# Tuning a nanobody against an ascorbate-specific EIIA protein

The starting design is a 113-residue nanobody modelled against the ascorbate-specific PTS system EIIA component from Micrococcales.

Target sequence: MVRLSDLISVPAIRLEVDAEDWRSAIQHTGALLADVGVAGPSYTQAMVDVVEEHGPYIVITPGFALAHARPDASVTATGLSFVRLAAPVRFGHASNDPVTIVMALTAQDPGAHQQALASLAQVLVSRPLHSVRTFCESSVSI

Starting nanobody: EVQLVESGGGVVQPGGSLRLSCVASRITYKIDVTAWYRQTPGNQRDWLATILFFGSAAYADSVKGRFTVSRDNAKNTVYLQMNSLRPEDTALYYCRDIYEQYWGQGTLVTVSS

Predicted complex (target, then binder):
Amino acid sequence: MVRLSDLISVPAIRLEVDAEDWRSAIQHTGALLADVGVAGPSYTQAMVDVVEEHGPYIVITPGFALAHARPDASVTATGLSFVRLAAPVRFGHASNDPVTIVMALTAQDPGAHQQALASLAQVLVSRPLHSVRTFCESSVSI
Amino acid sequence: EVQLVESGGGVVQPGGSLRLSCVASRITYKIDVTAWYRQTPGNQRDWLATILFFGSAAYADSVKGRFTVSRDNAKNTVYLQMNSLRPEDTALYYCRDIYEQYWGQGTLVTVSS
């Protein structure tokens, strides 16, 4: 089992992020994936496009979205990014809006993708928003 | 290469129901985030529904309330339950997960009186 701490690094974590809307929120998470070198800008656009096309299914629990898309050639490794928004953002989800935490996940292959999801699921046991926030915010501690 | 196989299509009267299945051609491949589509001759594929690995789902307006996507991860299968079928639902139906590069052959649903 891949540990969640092996998938997310401090440079891929940003707190107090200002985002105008859900597109900007996803773009911030994608920019962090690009900053740490696991995916390029085309993957960020793919994550936006799938929400445009399919709606806000990525808002998987109250307050929390997990952005992801079909990998393209710009995806070179498995990675996670984490954004805590300065103010809540609506994605248009009927019951889980508004969102305060957005993570983005990329993986080149389905095995790596499923291992990352399994590691994330261990953090999402009870009170998933609280657990994800606590884990990621403690990782940026001094 | 990842290949998903659609099944469960057939001929049904208007108002009827069908359940489509989506399975992997390789027994060791665990199906990931999956979407259902349909296509009529001469047209592009229309998106119908998407289901996450965790079971959260979204639907196109044209099928919301009539179609339900579901998954059984223990059986490694994704389903599309289609209720209140109409003649305009007649199409070739496809499933595709986020790692499948190519389209399968699809499963034909015919709704006619």
């Amino acid at each position: 089992m891949v540990r969640l701490s092996d998938l997310i690094s401090v440079p891929a974590i940003r707190l107090e992020v200002d985002a105008e809307d859900w597109r900007s929120a996803i773009q911030h998470t994608g920019a962090l994936l690009a900053d740490v070198g696991v995916a390029g800008p085309s993957y960020t656009q793919a994550m936006v496009d799938v929400v445009e096309e399919h709606g806000p299914y990525i808002v998987i629990t109250p307050g929390f979205a997990l952005a992801h898309a079909r990998p393209d050639a710009s995806v070179t490794a498995t990675g996670l990014s984490f954004v805590r928004l300065a103010a809540p953002v609506r994605f248009g989800h009927a019951s889980n809006d508004p969102v305060t935490i957005v993570m983005a996940l990329t993986a080149q292959d389905p095995g790596a993708h499923q291992q990352a999801l399994a590691s994330l699921a261990q953090v999402l046991v009870s009170r998933p928003l609280h657990s994800v926030r606590t884990f990621c915010e403690s990782s940026v501690s001094i | 290469e990842v290949q998903l196989v659609e099944s469960g299509g057939g001929v049904v009267q208007p108002g009827g129901s069908l359940r489509l299945s989506c399975v992997a051609s390789r027994i060791t491949y665990k199906i990931d985030v999956t979407a259902w589509y349909r296509q009529t001759p001469g047209n592009q594929r229309d998106w119908l529904a998407t289901i996450l690995f965790f079971g959260s789902a979204a639907y196109a307006d044209s099928v919301k309330g009539r179609f339900t996507v579901s998954r059984d991860n223990a059986k490694n299968t994704v389903y599309l339950q289609m209720n209140s079928l109409r003649p305009e639902d007649t199409a070739l139906y496809y499933c595709r997960d986020i790692y499948e590069q190519y389209w399968g052959q699809g499963t034909l649903v015919t709704v006619s009186s």

All structures and binding outcomes here are computational estimates, and none has been measured. Residues are numbered sequentially along each chain, without an antibody numbering scheme.

The nanobody uses all three binding loops. CDR1 meets the target's P110, H113 and Q114, CDR2 lies across Y57, I60, L117 and A121, and CDR3 forms backbone hydrogen bonds to R70. The binder's framework residue W47 rests against target H54. Every substitution below is in the binder.

## D32Y/I98L

In CDR1, D32 hydrogen-bonds to target H113 and rests against it, while the backbone of I98 in CDR3 bonds to target R70. With both replaced, predicted affinity is severely compromised.

No reliable binding pose emerges. Tyrosine may be too bulky for the aspartate's place, but this candidate cannot separate the two substitutions.

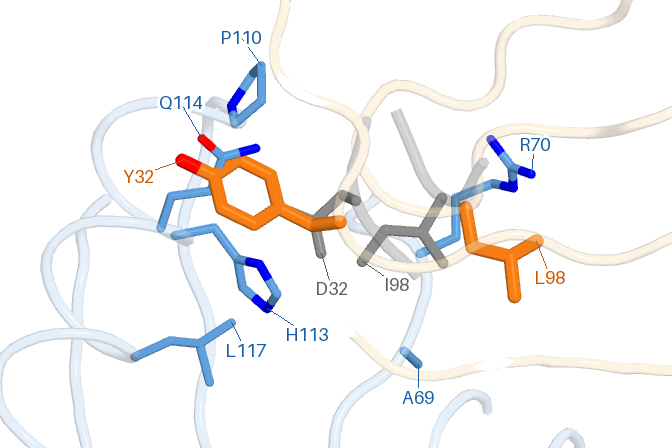
D32Y/I98L is overlaid on the earlier pose, with old side chains gray, new ones orange and target residues, including R70 and H113, blue. Throughout, dashed lines are the polar contacts of just the one model drawn; some don't hold up in repeat predictions, and the text doesn't count them.

## I31F

I31 in CDR1 only grazes target Q114. Judged against the starting design, the phenylalanine variant's modelled hold is firmer, and it becomes the best design so far.

F31 makes a backbone hydrogen bond to Q114, and the pose shifts. Binder V33 reaches target Y57, Y37 bonds to target H54, and W47 meets target G55. Some CDR1 packing is lost, but binder R96 no longer sits near the like-charged target R70. The benefit probably comes from this broader reseating.

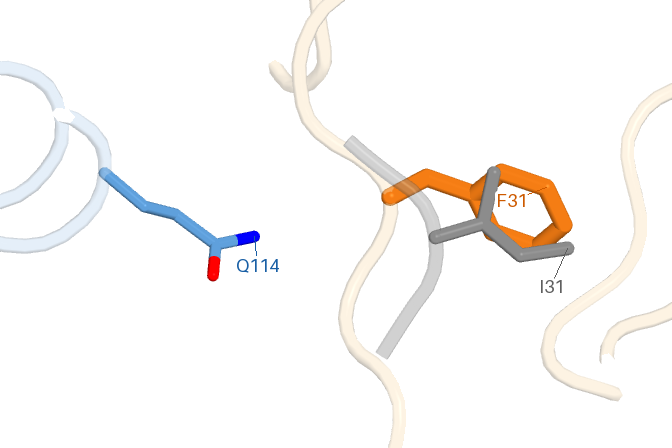
I31F is shown beside target Q114, with the old binder overlaid on the new pose.

## T50I/E100D

T50 in CDR2 hydrogen-bonds to the backbone of target H54 and touches both H54 and Y57. E100 in CDR3 just brushes target R70. The predicted verdict is a greatly impaired binder.

The candidate finds no convincing placement. Isoleucine lacks threonine's hydroxyl, a plausible cause, although E100D may contribute.

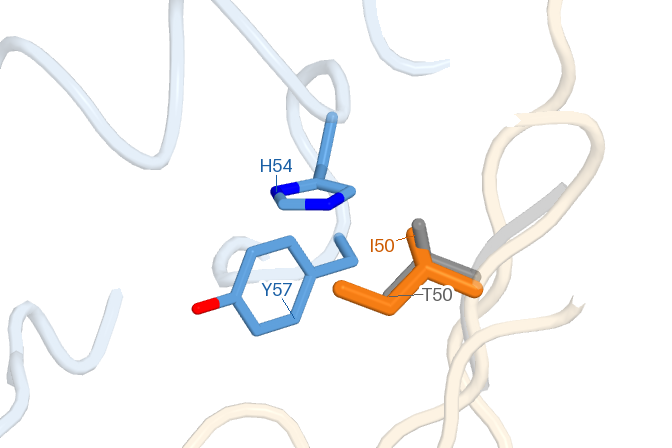
T50I is shown with target H54 and Y57.

## I98L

In the best design so far, I98 leans on target H54. Changing it alone to leucine sharply lowers predicted affinity.

The model yields no dependable pose. The two side chains are equal in size but branch at different carbons, so shape or backbone preference may matter here.

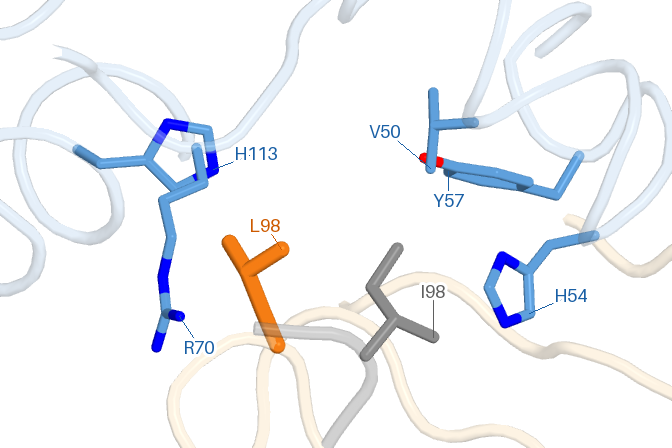
I98L is overlaid on the earlier pose near target V50, H54, Y57 and R70.

## T50S

Serine keeps the hydroxyl of T50, which bonds to target H54 beside Y57, and drops its methyl group. The modelled hold is looser than that of the best design so far.

S50 retains the same contacts. Elsewhere, binder I98 gains target V50, and D32 loses its packing against target Q114. These changes don't clearly explain the result, though the methyl may help orient the hydroxyl.

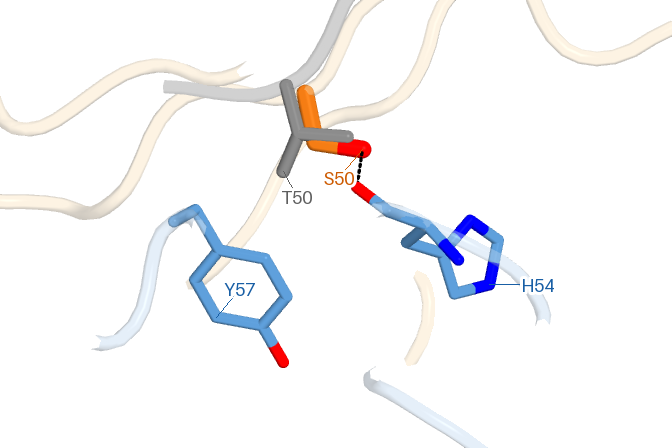
T50S appears beside target H54 and Y57.

## F53S

F53 in CDR2 lies against L117 and A118 on a target helix. With serine there, the computed verdict is a much poorer binder.

No trustworthy pose remains. A small polar side chain probably cannot cover this hydrophobic surface as the ring does.

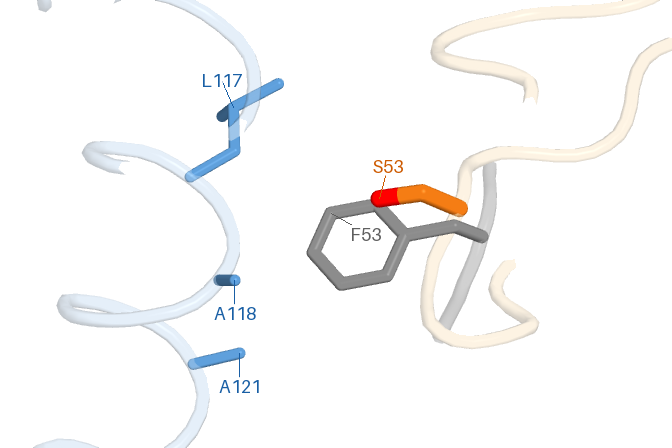
F53S is shown with target L117, A118 and A121.

## F53Y/A57S

This candidate adds a hydroxyl to the ring facing target L117 and A118, and another to A57, whose backbone bonds to target H93. Predicted affinity falls steeply.

The binder has no well-defined placement. Burying a tyrosine hydroxyl against nonpolar residues could be costly, but neither substitution is tested alone.

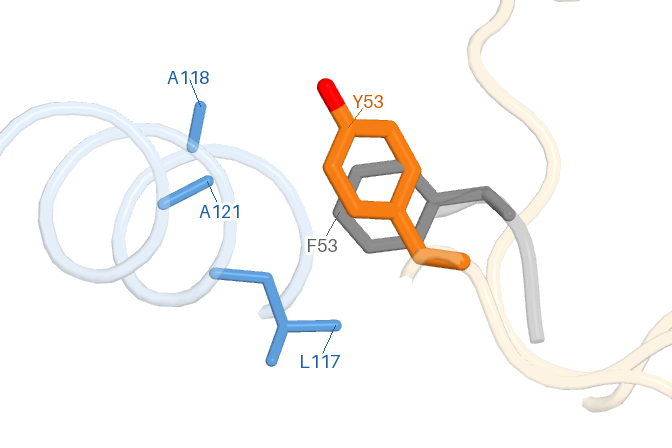
F53Y appears alongside target L117, A118 and A121.

## F54K

F54 in CDR2 contacts target I60 and A121. With lysine in its place, the expected hold is far looser.

There is no credible pose, probably because a charged group would have to shed water to occupy this greasy patch.

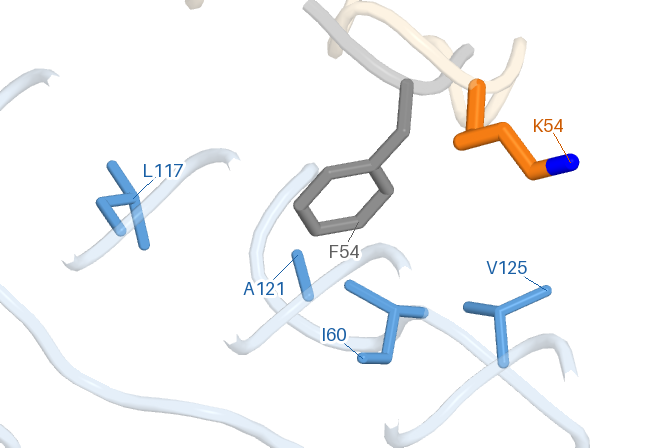
F54K is shown among target I60, L117, A121 and V125.

## K30S

K30 in CDR1 hydrogen-bonds through its backbone to target Q114. The serine variant is predicted to be an impaired binder.

S30 makes no lasting target contact. Binder D32 and L52 pick up target L117 and I60, respectively, but F53 loses target L117 and A118. The cost may therefore come partly from unseating the neighbouring loop.

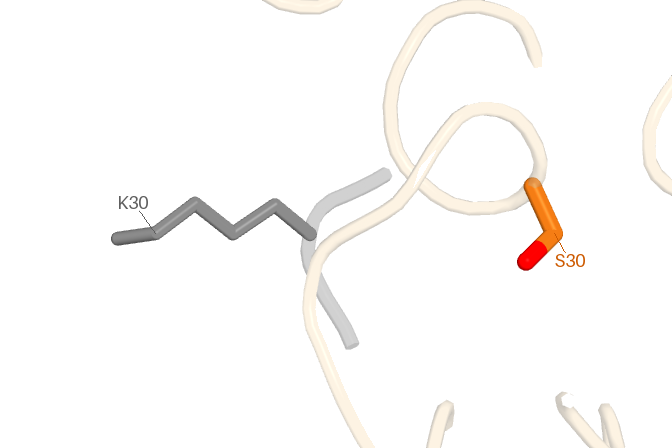
K30S is shown with the old binder overlaid on the new pose and no target residue close enough to draw.

## L52G/A57T

In CDR2, L52 touches target Y57 and H68, and the backbone of A57 bonds to target H93. Predicted affinity is greatly improved, and both substitutions join I31F in the best design so far.

G52 hardly reaches Y57, while T57 keeps the bond to H93. Binder F54 gains target L66, and D32 loses its packing against target Q114. Removing the leucine may let the loop settle more closely, or threonine may steady it, so the credit belongs to the pair.

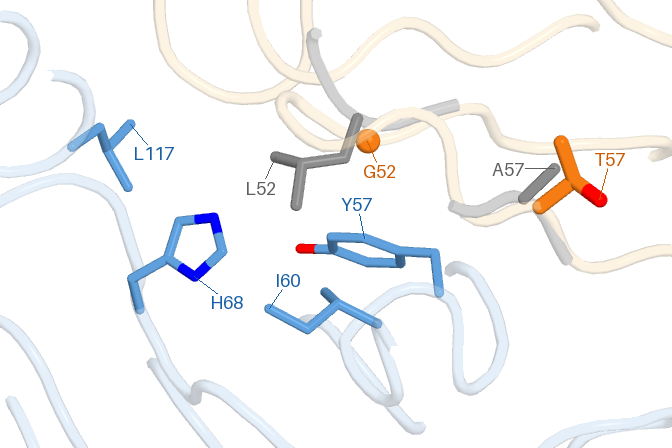
L52G/A57T is shown with target Y57, I60, H68 and L117.

## Y99W/E100H

Y99 in CDR3 nestles against target A69, R70, P71 and H113, hydrogen-bonding to H113 and, through its backbone, to R70. E100 touches target P110. The modelled hold is neither appreciably firmer nor looser, so the pair is not kept.

W99 contacts target V50, A69 and R70 and preserves the backbone bond, while H100 has no stable partner. New packing may offset what is lost.

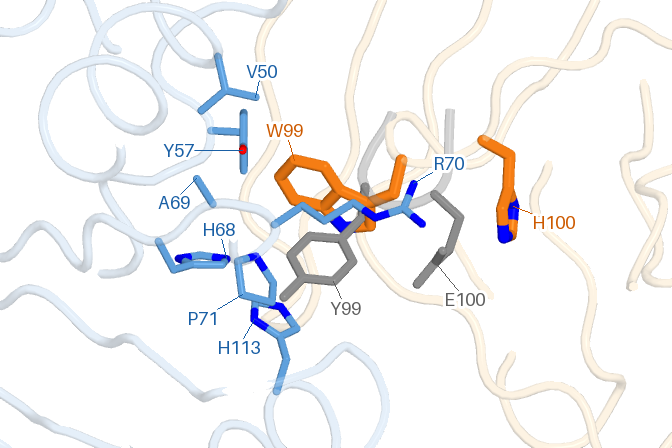
Y99W/E100H is shown near target V50, A69, R70, P71 and H113.

## G52F

G52 makes only glancing contact with target Y57. With phenylalanine there, the predicted verdict is a badly impaired binder.

No pose can be assigned with confidence. The ring probably crowds Y57 or restricts the loop, in keeping with the gain seen when leucine gives way to glycine alongside A57T.

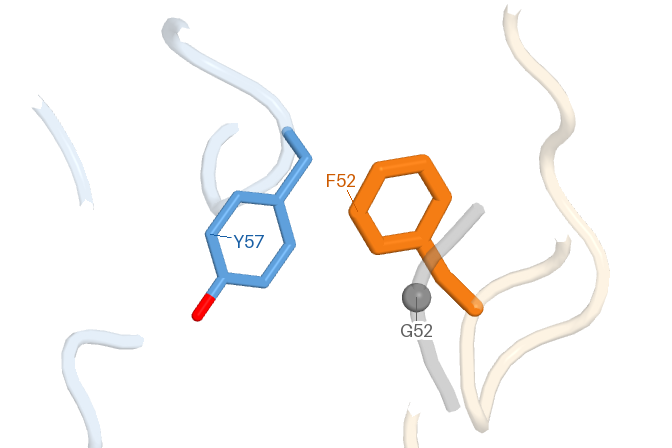
G52F is shown beside target Y57.

## V33A

V33 in CDR1 rests on target Y57. Trimming it to alanine leaves predicted affinity essentially unaltered, and valine stays.

A33 still reaches Y57, although binder Y99 loses its packing against target H113. A methyl group seems sufficient here.

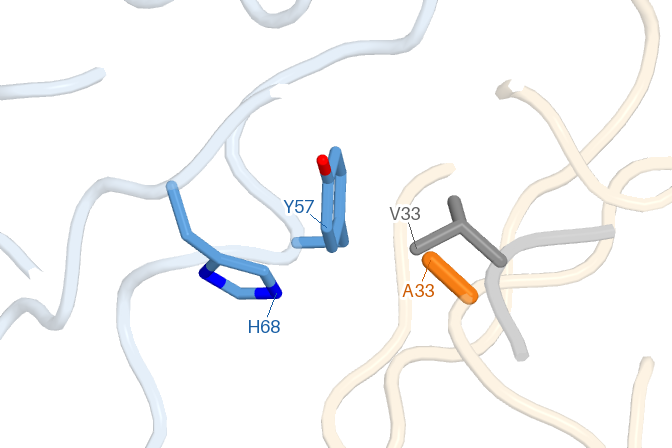
V33A appears with target Y57 and H68.

## S56Q

S56 in CDR2 hydrogen-bonds to the target backbone at Y57 and V59, bonds to H93 and touches I60. With glutamine, the modelled hold is much looser.

Q56 keeps only the contact with I60. Its longer side chain probably overshoots the partners that serine's hydroxyl reaches.

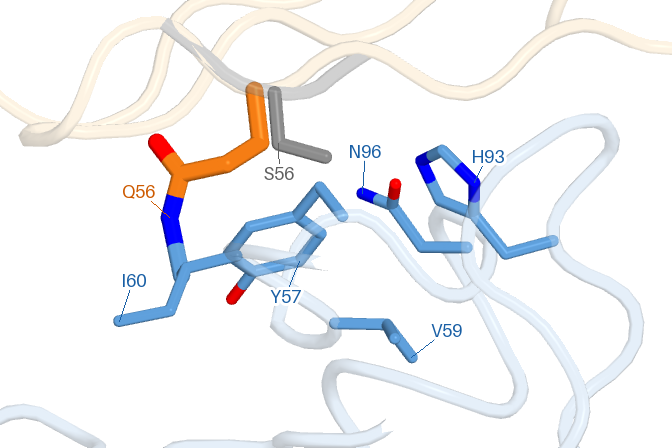
S56Q is shown among target Y57, V59, I60, H93 and N96.

## Y99L

Leucine replaces the tyrosine that spans target A69, R70, P71 and H113. The computed verdict is a roughly equivalent binder, and tyrosine stays.

L99 touches only A69, while binder D32 gains a hydrogen bond to target H68. That bond may compensate, or the tyrosine may contribute less than its broad contacts suggest, which would also fit Y99W/E100H.

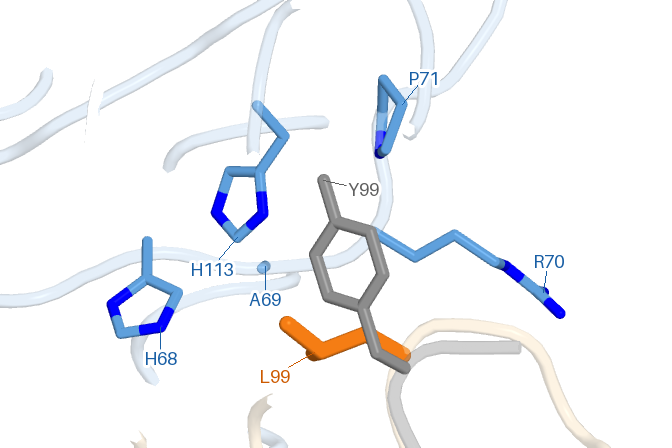
Y99L appears with target H68, A69, R70, P71 and H113.

## S56W

Here tryptophan replaces the serine that bonds to target Y57, V59 and H93. Predicted affinity is heavily compromised.

The candidate settles into no reliable pose. Like glutamine, tryptophan is probably too large for a site so close to the target's backbone.

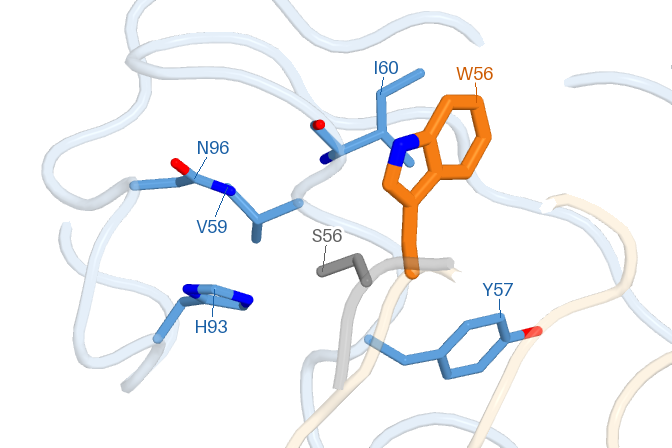
S56W is shown with target Y57, V59, I60, H93 and N96.

## The final design: I31F/L52G/A57T

The best design overall carries these three substitutions. It is predicted to bind far better than the start, with a confidently modelled interface.

Final nanobody: EVQLVESGGGVVQPGGSLRLSCVASRITYKFDVTAWYRQTPGNQRDWLATIGFFGSTAYADSVKGRFTVSRDNAKNTVYLQMNSLRPEDTALYYCRDIYEQYWGQGTLVTVSS

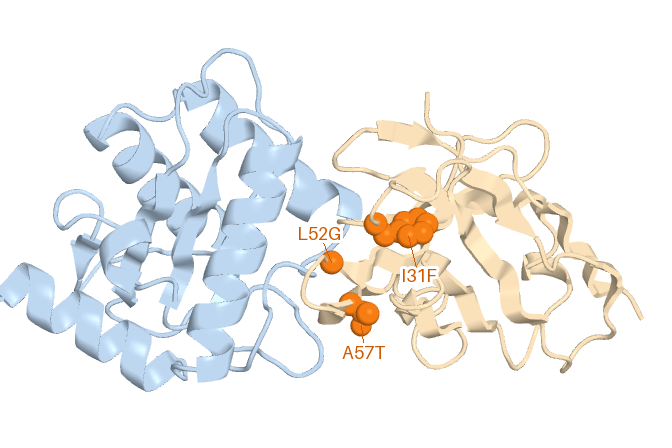
The final complex shows the target in pale blue and the binder in pale orange, with I31F/L52G/A57T marked by orange spheres.

## What this target wants from a binder

The predictions favor a closely fitted CDR2. Binder F53 and F54 supply nonpolar rings for the patch formed by target I60, L66, L117 and A121. Binder T50 and S56 offer short hydroxyl side chains to the target's backbone, with threonine preferred over serine at 50. Glycine at 52, paired with threonine at 57, gives the largest predicted gain.

Outside that loop, the models prefer F31 to isoleucine, K30 to serine and I98 to leucine. Binder D32 bonds to target H113, while framework residues Y37 and W47 meet target H54, though none of the three is tested alone. Binder positions 33 and 99 appear to tolerate other hydrophobic side chains.

The predictions argue against polar or charged replacements for the two CDR2 rings, and against bulk at binder positions 52 and 56.